# Fitting a nanobody to a Roseivirga carrier domain

How can a binder grip a surface where oily side chains lie beside charged ones? Burying hydrocarbon is favorable, but stripping water from a charge is costly. The mostly helical site on this carrier domain-containing protein, from unclassified Roseivirga, presents both kinds of chemistry.

Target sequence: MTIEEIVSEVFNVSKEEVTEEKKFFDFAAWDSMSHMMLITTVEDSFQIQFEGEEIITMETIGQLKTLVSEKSTK

Starting nanobody: QVQLVESGGGLVQAGGSLRLSCAASGNIDGVYITGWYRQTPGSQRELVATIASAPGSDAGNTNYVDSVKGRFTISGDNAKNTVYLQMSSLKPEDTAVYYCNLFIRDRALRRLSDYWGQGTQVTVSS

Co-folded model of the target and the binder:
């Protein structure tokens, strides 16, 4: 699955709303559970692991995509 | 297991300030989000503010709902495993039971767990 598809499913929004500058908190369905579900689903789908500091400072879709790209090149 | 104890609620006049505390005890080994929620009788519990945390890291992202931006500040003290909600310019509509929530993904098993405090009453009189 693409990052846009995962975000769309977790937050129950259309892919058109999933832009790189969008903040996770700005999705209506955002809460602590949906955030951690997003992180875990992305890790499982791309076979990567985020560091704790990356998870707690990640704010936007663009930041998520950058981290996934960086970790997937190993 | 994690236990959460809220404190700092009470009666205050409109325009006043209160500081809520949420002290966590037990084994906290993972990435977690601590949140303050509030609820009035007959309504759903609503999110107020969150702060993200991880072992060995300083404060992560903080978030606030629009109705409290500029008036409430969430912060953490890692040494005490305590999260604070500083409430200023309080209004009668801020009257509610305030609950602390900790949602954690443990590091080893990557399991999600949530914990709730018992709540603390905040009453803002006009």
């Amino acid at each position: 699955m693409t990052i846009e598809e995962i975000v769309s499913e977790v937050f129950n929004v259309s892919k058109e709303e999933v832009t790189e500058e969008k903040k996770f908190f700005d999705f209506a369905a955002w809460d602590s559970m949906s955030h951690m579900m997003l992180i875990t689903t992305v890790e499982d789908s791309f076979q990567i692991q985020f560091e704790g500091e990356e998870i707690i400072t990640m704010e936007t879709i663009g930041q998520l995509k950058t981290l996934v790209s960086e970790k997937s090149t190993k | 297991q994690v236990q959460l104890v809220e404190s700092g609620g009470g009666l205050v006049q409109a325009g006043g300030s209160l500081r809520l505390s949420c002290a966590a005890s037990g084994n906290i080994d993972g990435v977690y989000i601590t949140g303050w929620y509030r609820q009035t009788p007959g309504s759903q519990r609503e999110l107020v503010a969150t702060i993200a945390s991880a072992p060995g890291s300083d404060a992560g992202n903080t978030n606030y709902v629009d109705s409290v931006k500029g008036r409430f500040t969430i912060s953490g003290d890692n040494a005490k495993n305590t999260v604070y909600l500083q409430m200023s310019s309080l209004k009668p509509e801020d009257t509610a039971v305030y609950y602390c929530n900790l949602f954690i993904r443990d590091r080893a098993l990557r399991r999600l767990s949530d914990y709730w405090g018992q709540g603390t009453q905040v009453t803002v009189s006009s």

All structures and binding outcomes here are predicted, and none is measured. Residues are numbered sequentially along each chain, without an antibody scheme. Every substitution is in the binder, and each variant is made from and compared with the baseline, the best design so far.

## 1. What does A52I do?

Ala52 in CDR2 rests against target Ile56. With isoleucine, computed binding goes down, so the starting design remains the baseline. Ile52 also reaches target His35, but binder Phe103 loses target Met36 and binder Arg110 loses its salt bridge to target Glu43. The added bulk may shift the nanobody.

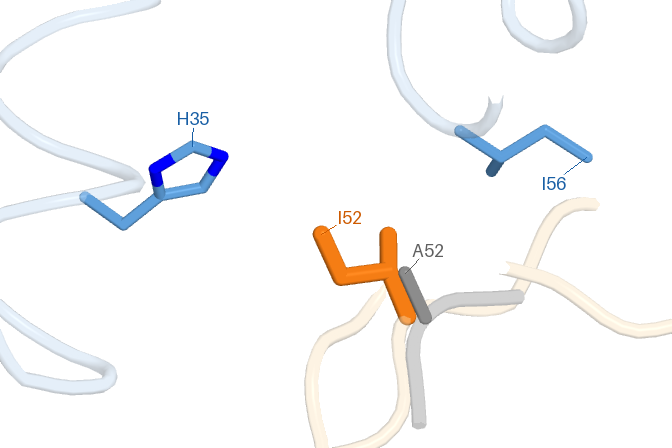
A52I beside target His35 and Ile56, with the old side chain gray, the new one orange and target residues blue. Throughout, dashed lines are the polar contacts of just the one model drawn; the text counts only contacts that most of the models share.

## 2. How does A54L+A108V fare?

Ala54 in CDR2 touches target Gly52 and Ile56, while Ala108 in CDR3 has no lasting contact. Computed binding goes up, and this variant becomes the baseline. Leu54 adds target Glu53, and binder Val31 now meets target Gly52 and Ile56. Val108 stays clear. Fuller packing around leucine is a plausible cause, though neither substitution is tested alone.

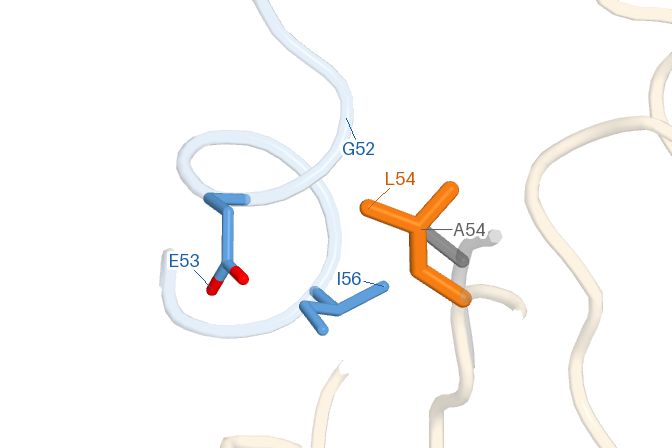
A54L with target Gly52, Glu53 and Ile56.

## 3. What happens with V31F?

Val31 in CDR1 sits among target Met36, Gly52, Ile55 and Ile56. Phenylalanine sends computed binding sharply down. The ring keeps only Met36 and Ile55, suggesting that it is too large to settle where valine does.

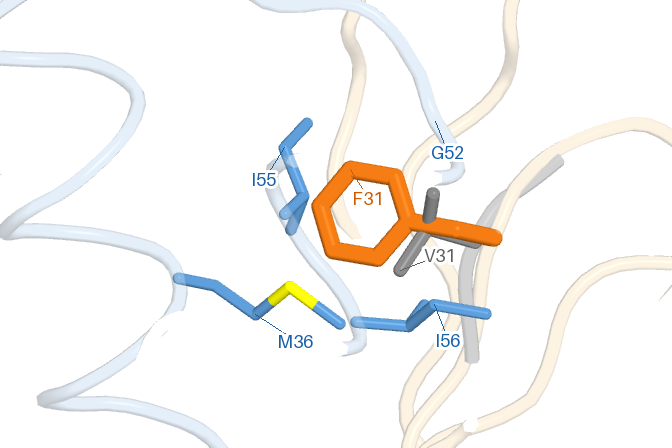
V31F with target Met36, Gly52, Ile55 and Ile56.

## 4. What about V31I+A59F?

Binder Val31 occupies that same patch, and Ala59 in CDR2 grazes target Glu53, Ile56 and Thr57. The pair lowers computed binding. Ile31 loses target Ile56, the only residue that Phe59 brushes. Even one extra carbon may crowd position 31, but either substitution could be responsible.

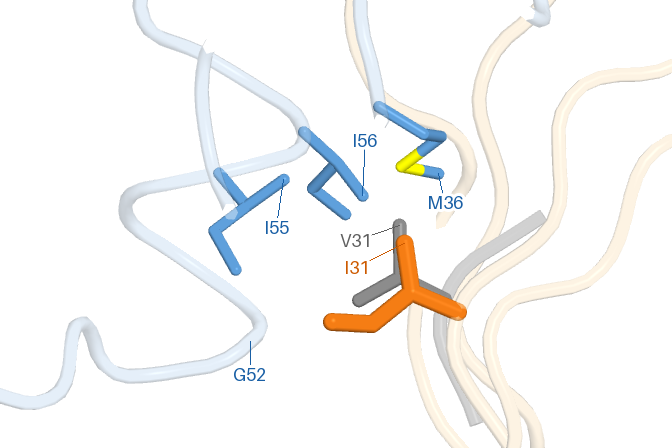
V31I with target Met36, Gly52, Ile55 and Ile56.

## 5. Where does A52L+L54Y lead?

Binder Ala52 touches target Ile56, and binder Leu54 covers target Gly52, Glu53 and Ile56. Computed binding falls steeply. Those contacts survive and Leu52 adds target Ile55, but hydrogen bonds disappear between binder Ser57 and target Glu53, and between framework Asn61 and the backbone of target Ile56 and Thr57. The larger side chains may prop the chains apart.

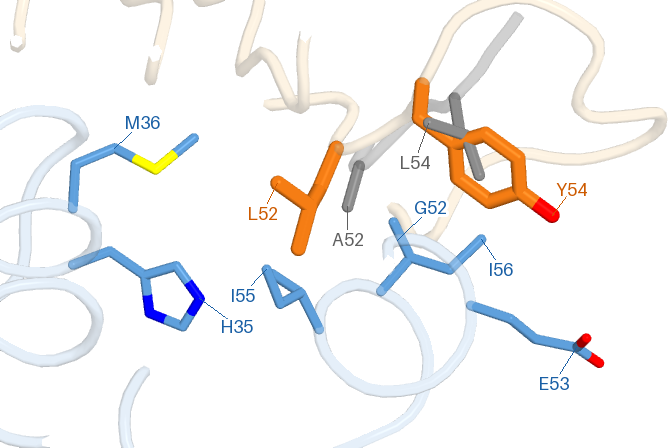
A52L+L54Y with target His35, Met36, Gly52, Glu53, Ile55 and Ile56.

## 6. What comes of Y32R+R110S?

Tyr32 in CDR1 skims target Met36, while Arg110 in CDR3 forms salt bridges with target Glu43 and Asp44. Computed binding goes far down. Arg32 finds no stable partner, Ser110 hydrogen-bonds to target Gln49, and binder Val31 loses target Met36 and Ile56. Giving up the charge pairs probably contributes, although the two effects cannot be separated.

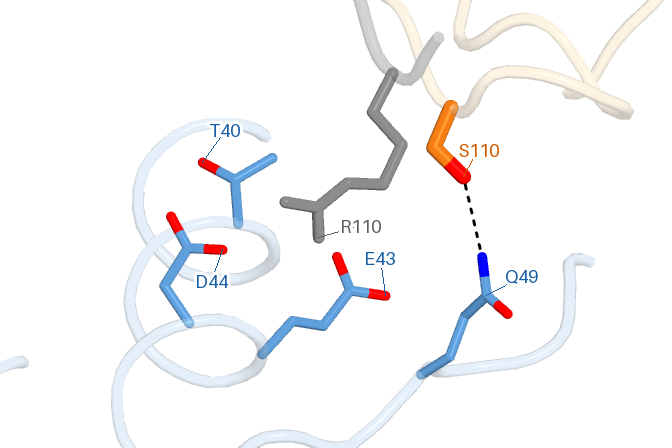
R110S with target Thr40, Glu43, Asp44 and Gln49.

## 7. What is the effect of F103W?

Phe103 in CDR3 lies against target Ser32, Met33 and Met36. Tryptophan brings computed binding down. It loses Met36, and new hydrogen bonds from binder Tyr37 to target Ser32 apparently do not compensate. The double ring may fit this helix less well.

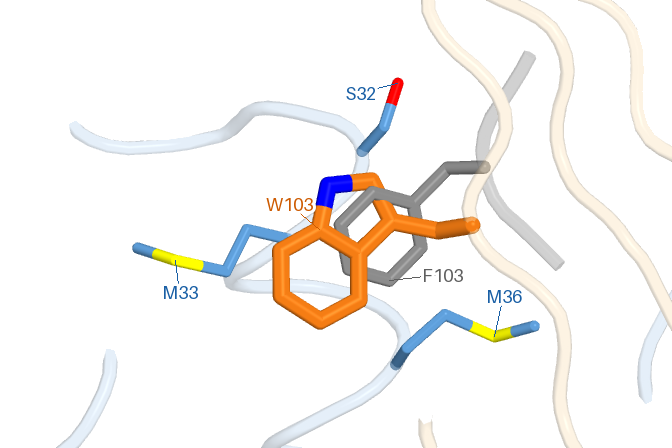
F103W with target Ser32, Met33 and Met36.

## 8. How does Y32F compare?

Binder Tyr32 makes only glancing contact with target Met36. Computed binding is essentially unchanged, and the baseline keeps tyrosine. Phe32 has no persistent contact, so the missing hydroxyl seems to matter little here.

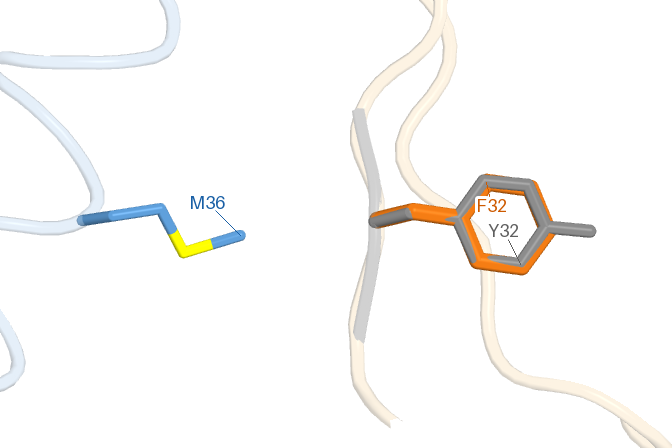
Y32F with target Met36.

## 9. What does T50G+F103R do?

Thr50 in CDR2 touches target Trp30, and binder Phe103 covers target Ser32, Met33 and Met36. Computed binding drops heavily. No reliable arrangement of the complex emerges, so new contacts cannot be read. Glycine removes a packing side chain and arginine puts a charge where a ring met methionines, and either could be costly.

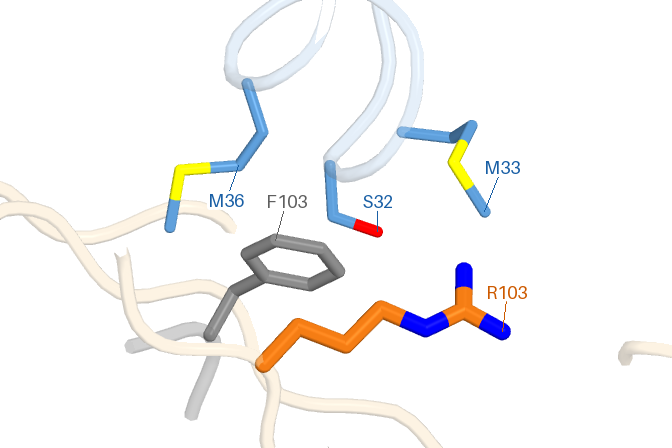
F103R with target Ser32, Met33 and Met36.

## 10. What follows from L54R+R110K?

Binder Leu54 lies over target Gly52, Glu53 and Ile56, while binder Arg110 pairs with target Glu43 and Asp44. The result is a large fall in computed binding. Arg54 keeps the packing and adds a salt bridge to Glu53, but Lys110 holds neither of its acids, and binder Arg105 loses a hydrogen bond to target Thr40. Lysine may lack arginine's reach and forked tip, though Arg54 could share the blame.

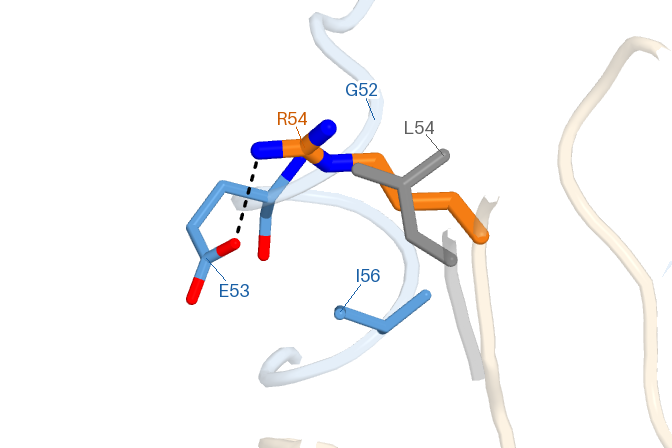
L54R with target Gly52, Glu53 and Ile56.

## 11. How does V31W+F103Y turn out?

Binder Val31 meets target Met36, Gly52, Ile55 and Ile56, and binder Phe103 meets target Ser32, Met33 and Met36. Computed binding goes down a long way. Trp31 trades target Ile56 for Ile39, while Tyr103 keeps the same neighbors. Crowding at position 31 would agree with V31F, but tyrosine may add its own cost.

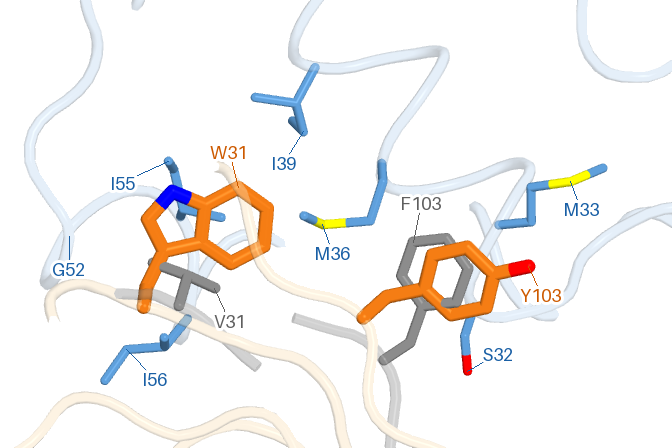
V31W+F103Y with target Ser32, Met33, Met36, Ile39, Gly52, Ile55 and Ile56.

## 12. What happens with N101G?

Asn101 in CDR3 only brushes target Ser32. Without its side chain, computed binding declines. Gly101 makes no lasting contact, binder Val31 and Phe103 both lose target Met36, and binder Arg110 loses its bridge to target Glu43. Asparagine may support a loop shape that flexible glycine loosens.

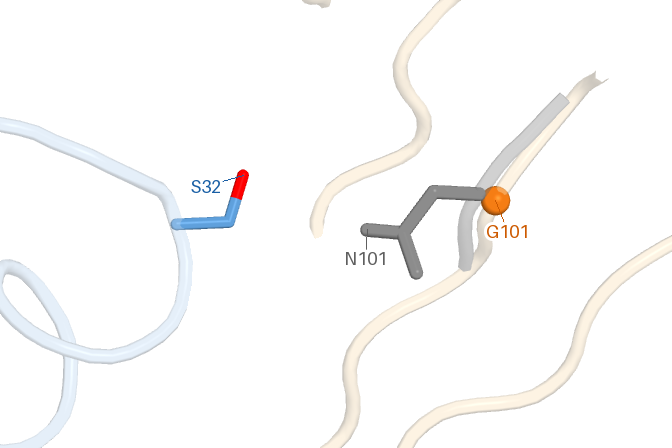
N101G with target Ser32.

## 13. What about R105E?

Arg105 in CDR3 hydrogen-bonds to target Thr40 and forms a salt bridge with target Glu43. Reversing the charge drives computed binding far down. Glu105 touches target Met36 but places its negative charge near Glu43, probably turning attraction into repulsion.

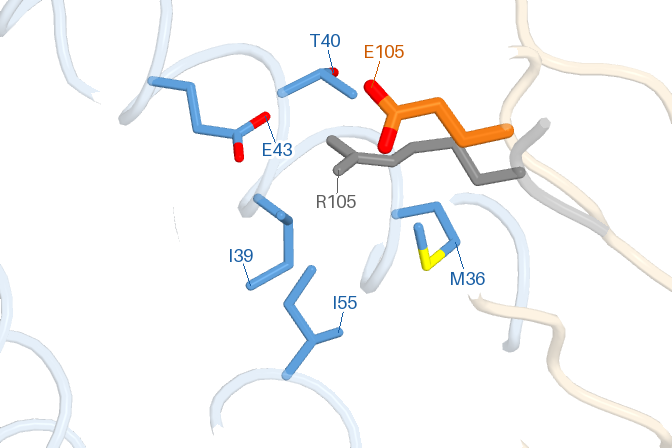
R105E with target Met36, Ile39, Thr40, Glu43 and Ile55.

## 14. Where does L54P lead?

Binder Leu54 rests on target Gly52, Glu53 and Ile56. With proline, computed binding plunges. Pro54 has no stable hold on the target, and the hydrogen bonds from binder Ser57 to target Glu53 and binder Asn61 to target Ile56 vanish. Proline's constrained backbone likely reshapes CDR2.

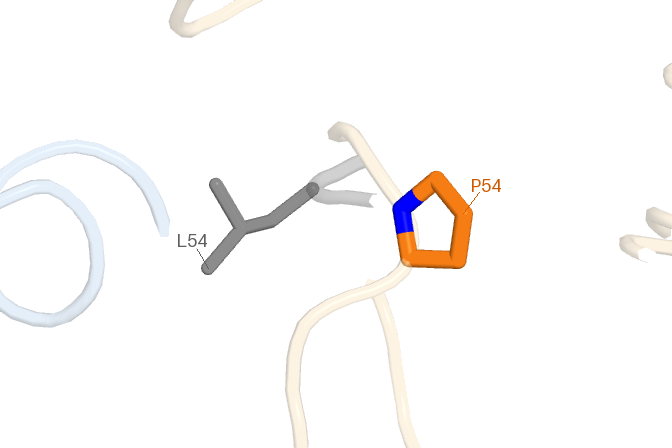
L54P, with the old binder laid onto the new pose and no target residue near enough to draw.

## 15. What is the effect of D106E?

Asp106 in CDR3 has no regular partner on the target. Computed binding rises, and the substitution joins the baseline. Glu106 also lacks a partner, but neighboring Arg105 gains contact with target Met36. The effect may be indirect, through the positioning of the loop.

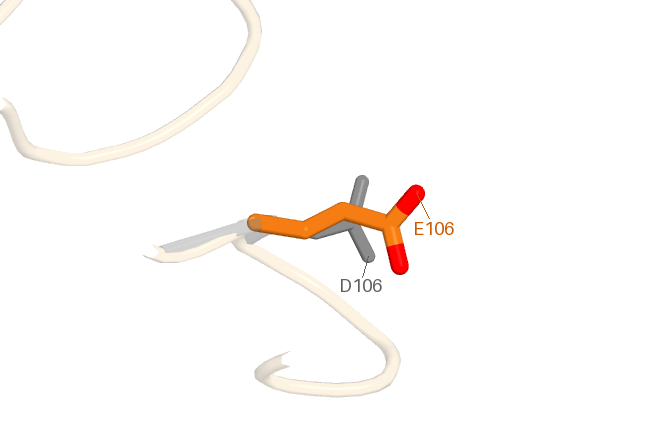
D106E, with no target residue near enough to draw.

## 16. How does A52I+I104L fare?

Binder Ala52 touches target Ile56, while Ile104 in CDR3 makes no consistent contact. Computed binding goes up, and both substitutions are kept. Ile52 still meets Ile56, Leu104 stays off the target, and framework Leu47 loses target Trp30. These contacts do not explain the gain. A52I alone lowers computed binding in the starting design, so Leu104 or the intervening substitutions may make the difference.

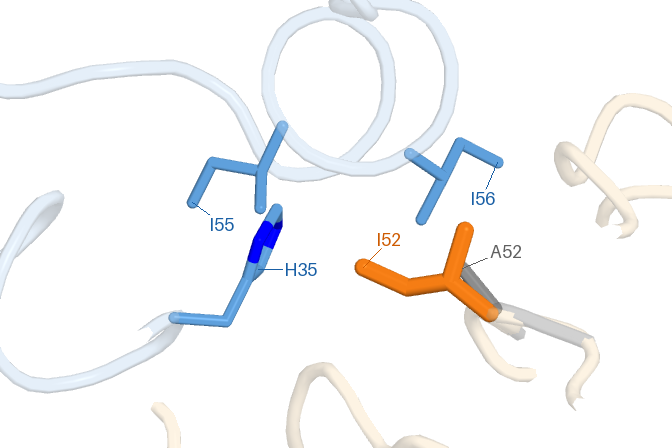
A52I with target His35, Ile55 and Ile56.

## 17. What does F103Y do alone?

Binder Phe103 still lies against target Ser32, Met33 and Met36. Adding a hydroxyl takes computed binding down, so phenylalanine stays. Tyr103 touches the same residues, leaving the contacts uninformative. A polar group may be poorly accommodated beside the methionines.

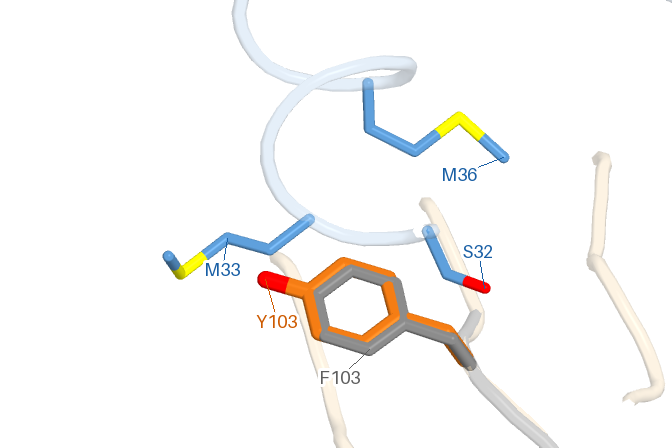
F103Y with target Ser32, Met33 and Met36.

## Which design comes out best?

Variant 16 does, carrying A52I+A54L+I104L+D106E+A108V. Its computed binding is far above that of the starting design, and its interface is predicted with confidence.

Final sequence: QVQLVESGGGLVQAGGSLRLSCAASGNIDGVYITGWYRQTPGSQRELVATIISLPGSDAGNTNYVDSVKGRFTISGDNAKNTVYLQMSSLKPEDTAVYYCNLFLRERVLRRLSDYWGQGTQVTVSS

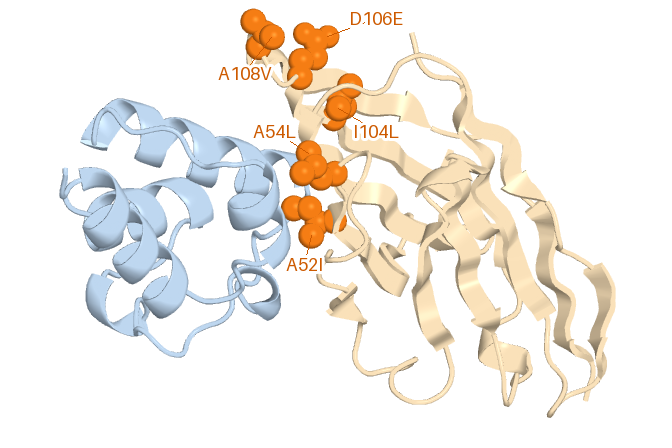
The final complex, with the target pale blue, the binder pale orange and side chains that differ from the start as orange spheres.

## What does this target want from a binder?

The predictions favor closely sized nonpolar side chains over the target's methionines and isoleucines: valine at binder position 31, leucine at 54 and phenylalanine at 103. Isoleucine at 52 depends on context. Binder Ile33, Leu47, Thr50, Asn63 and Leu112 complete the packing, though none is tested alone.

Around that patch, they favor binder Arg105 and Arg110 facing target Glu43 and Asp44, with intact hydrogen bonds from binder Ser57 to target Glu53 and from binder Asn61 to the target backbone. CDR3 residues with little direct contact, such as Asn101 and Glu106, also appear to matter.

The predictions argue against enlarging binder Val31, placing proline at 54 or glycine at 101, using a bulkier or more polar ring at 103, and putting an acid at 105. Both variants that replace Arg110 also lose much computed binding, although each carries a second substitution.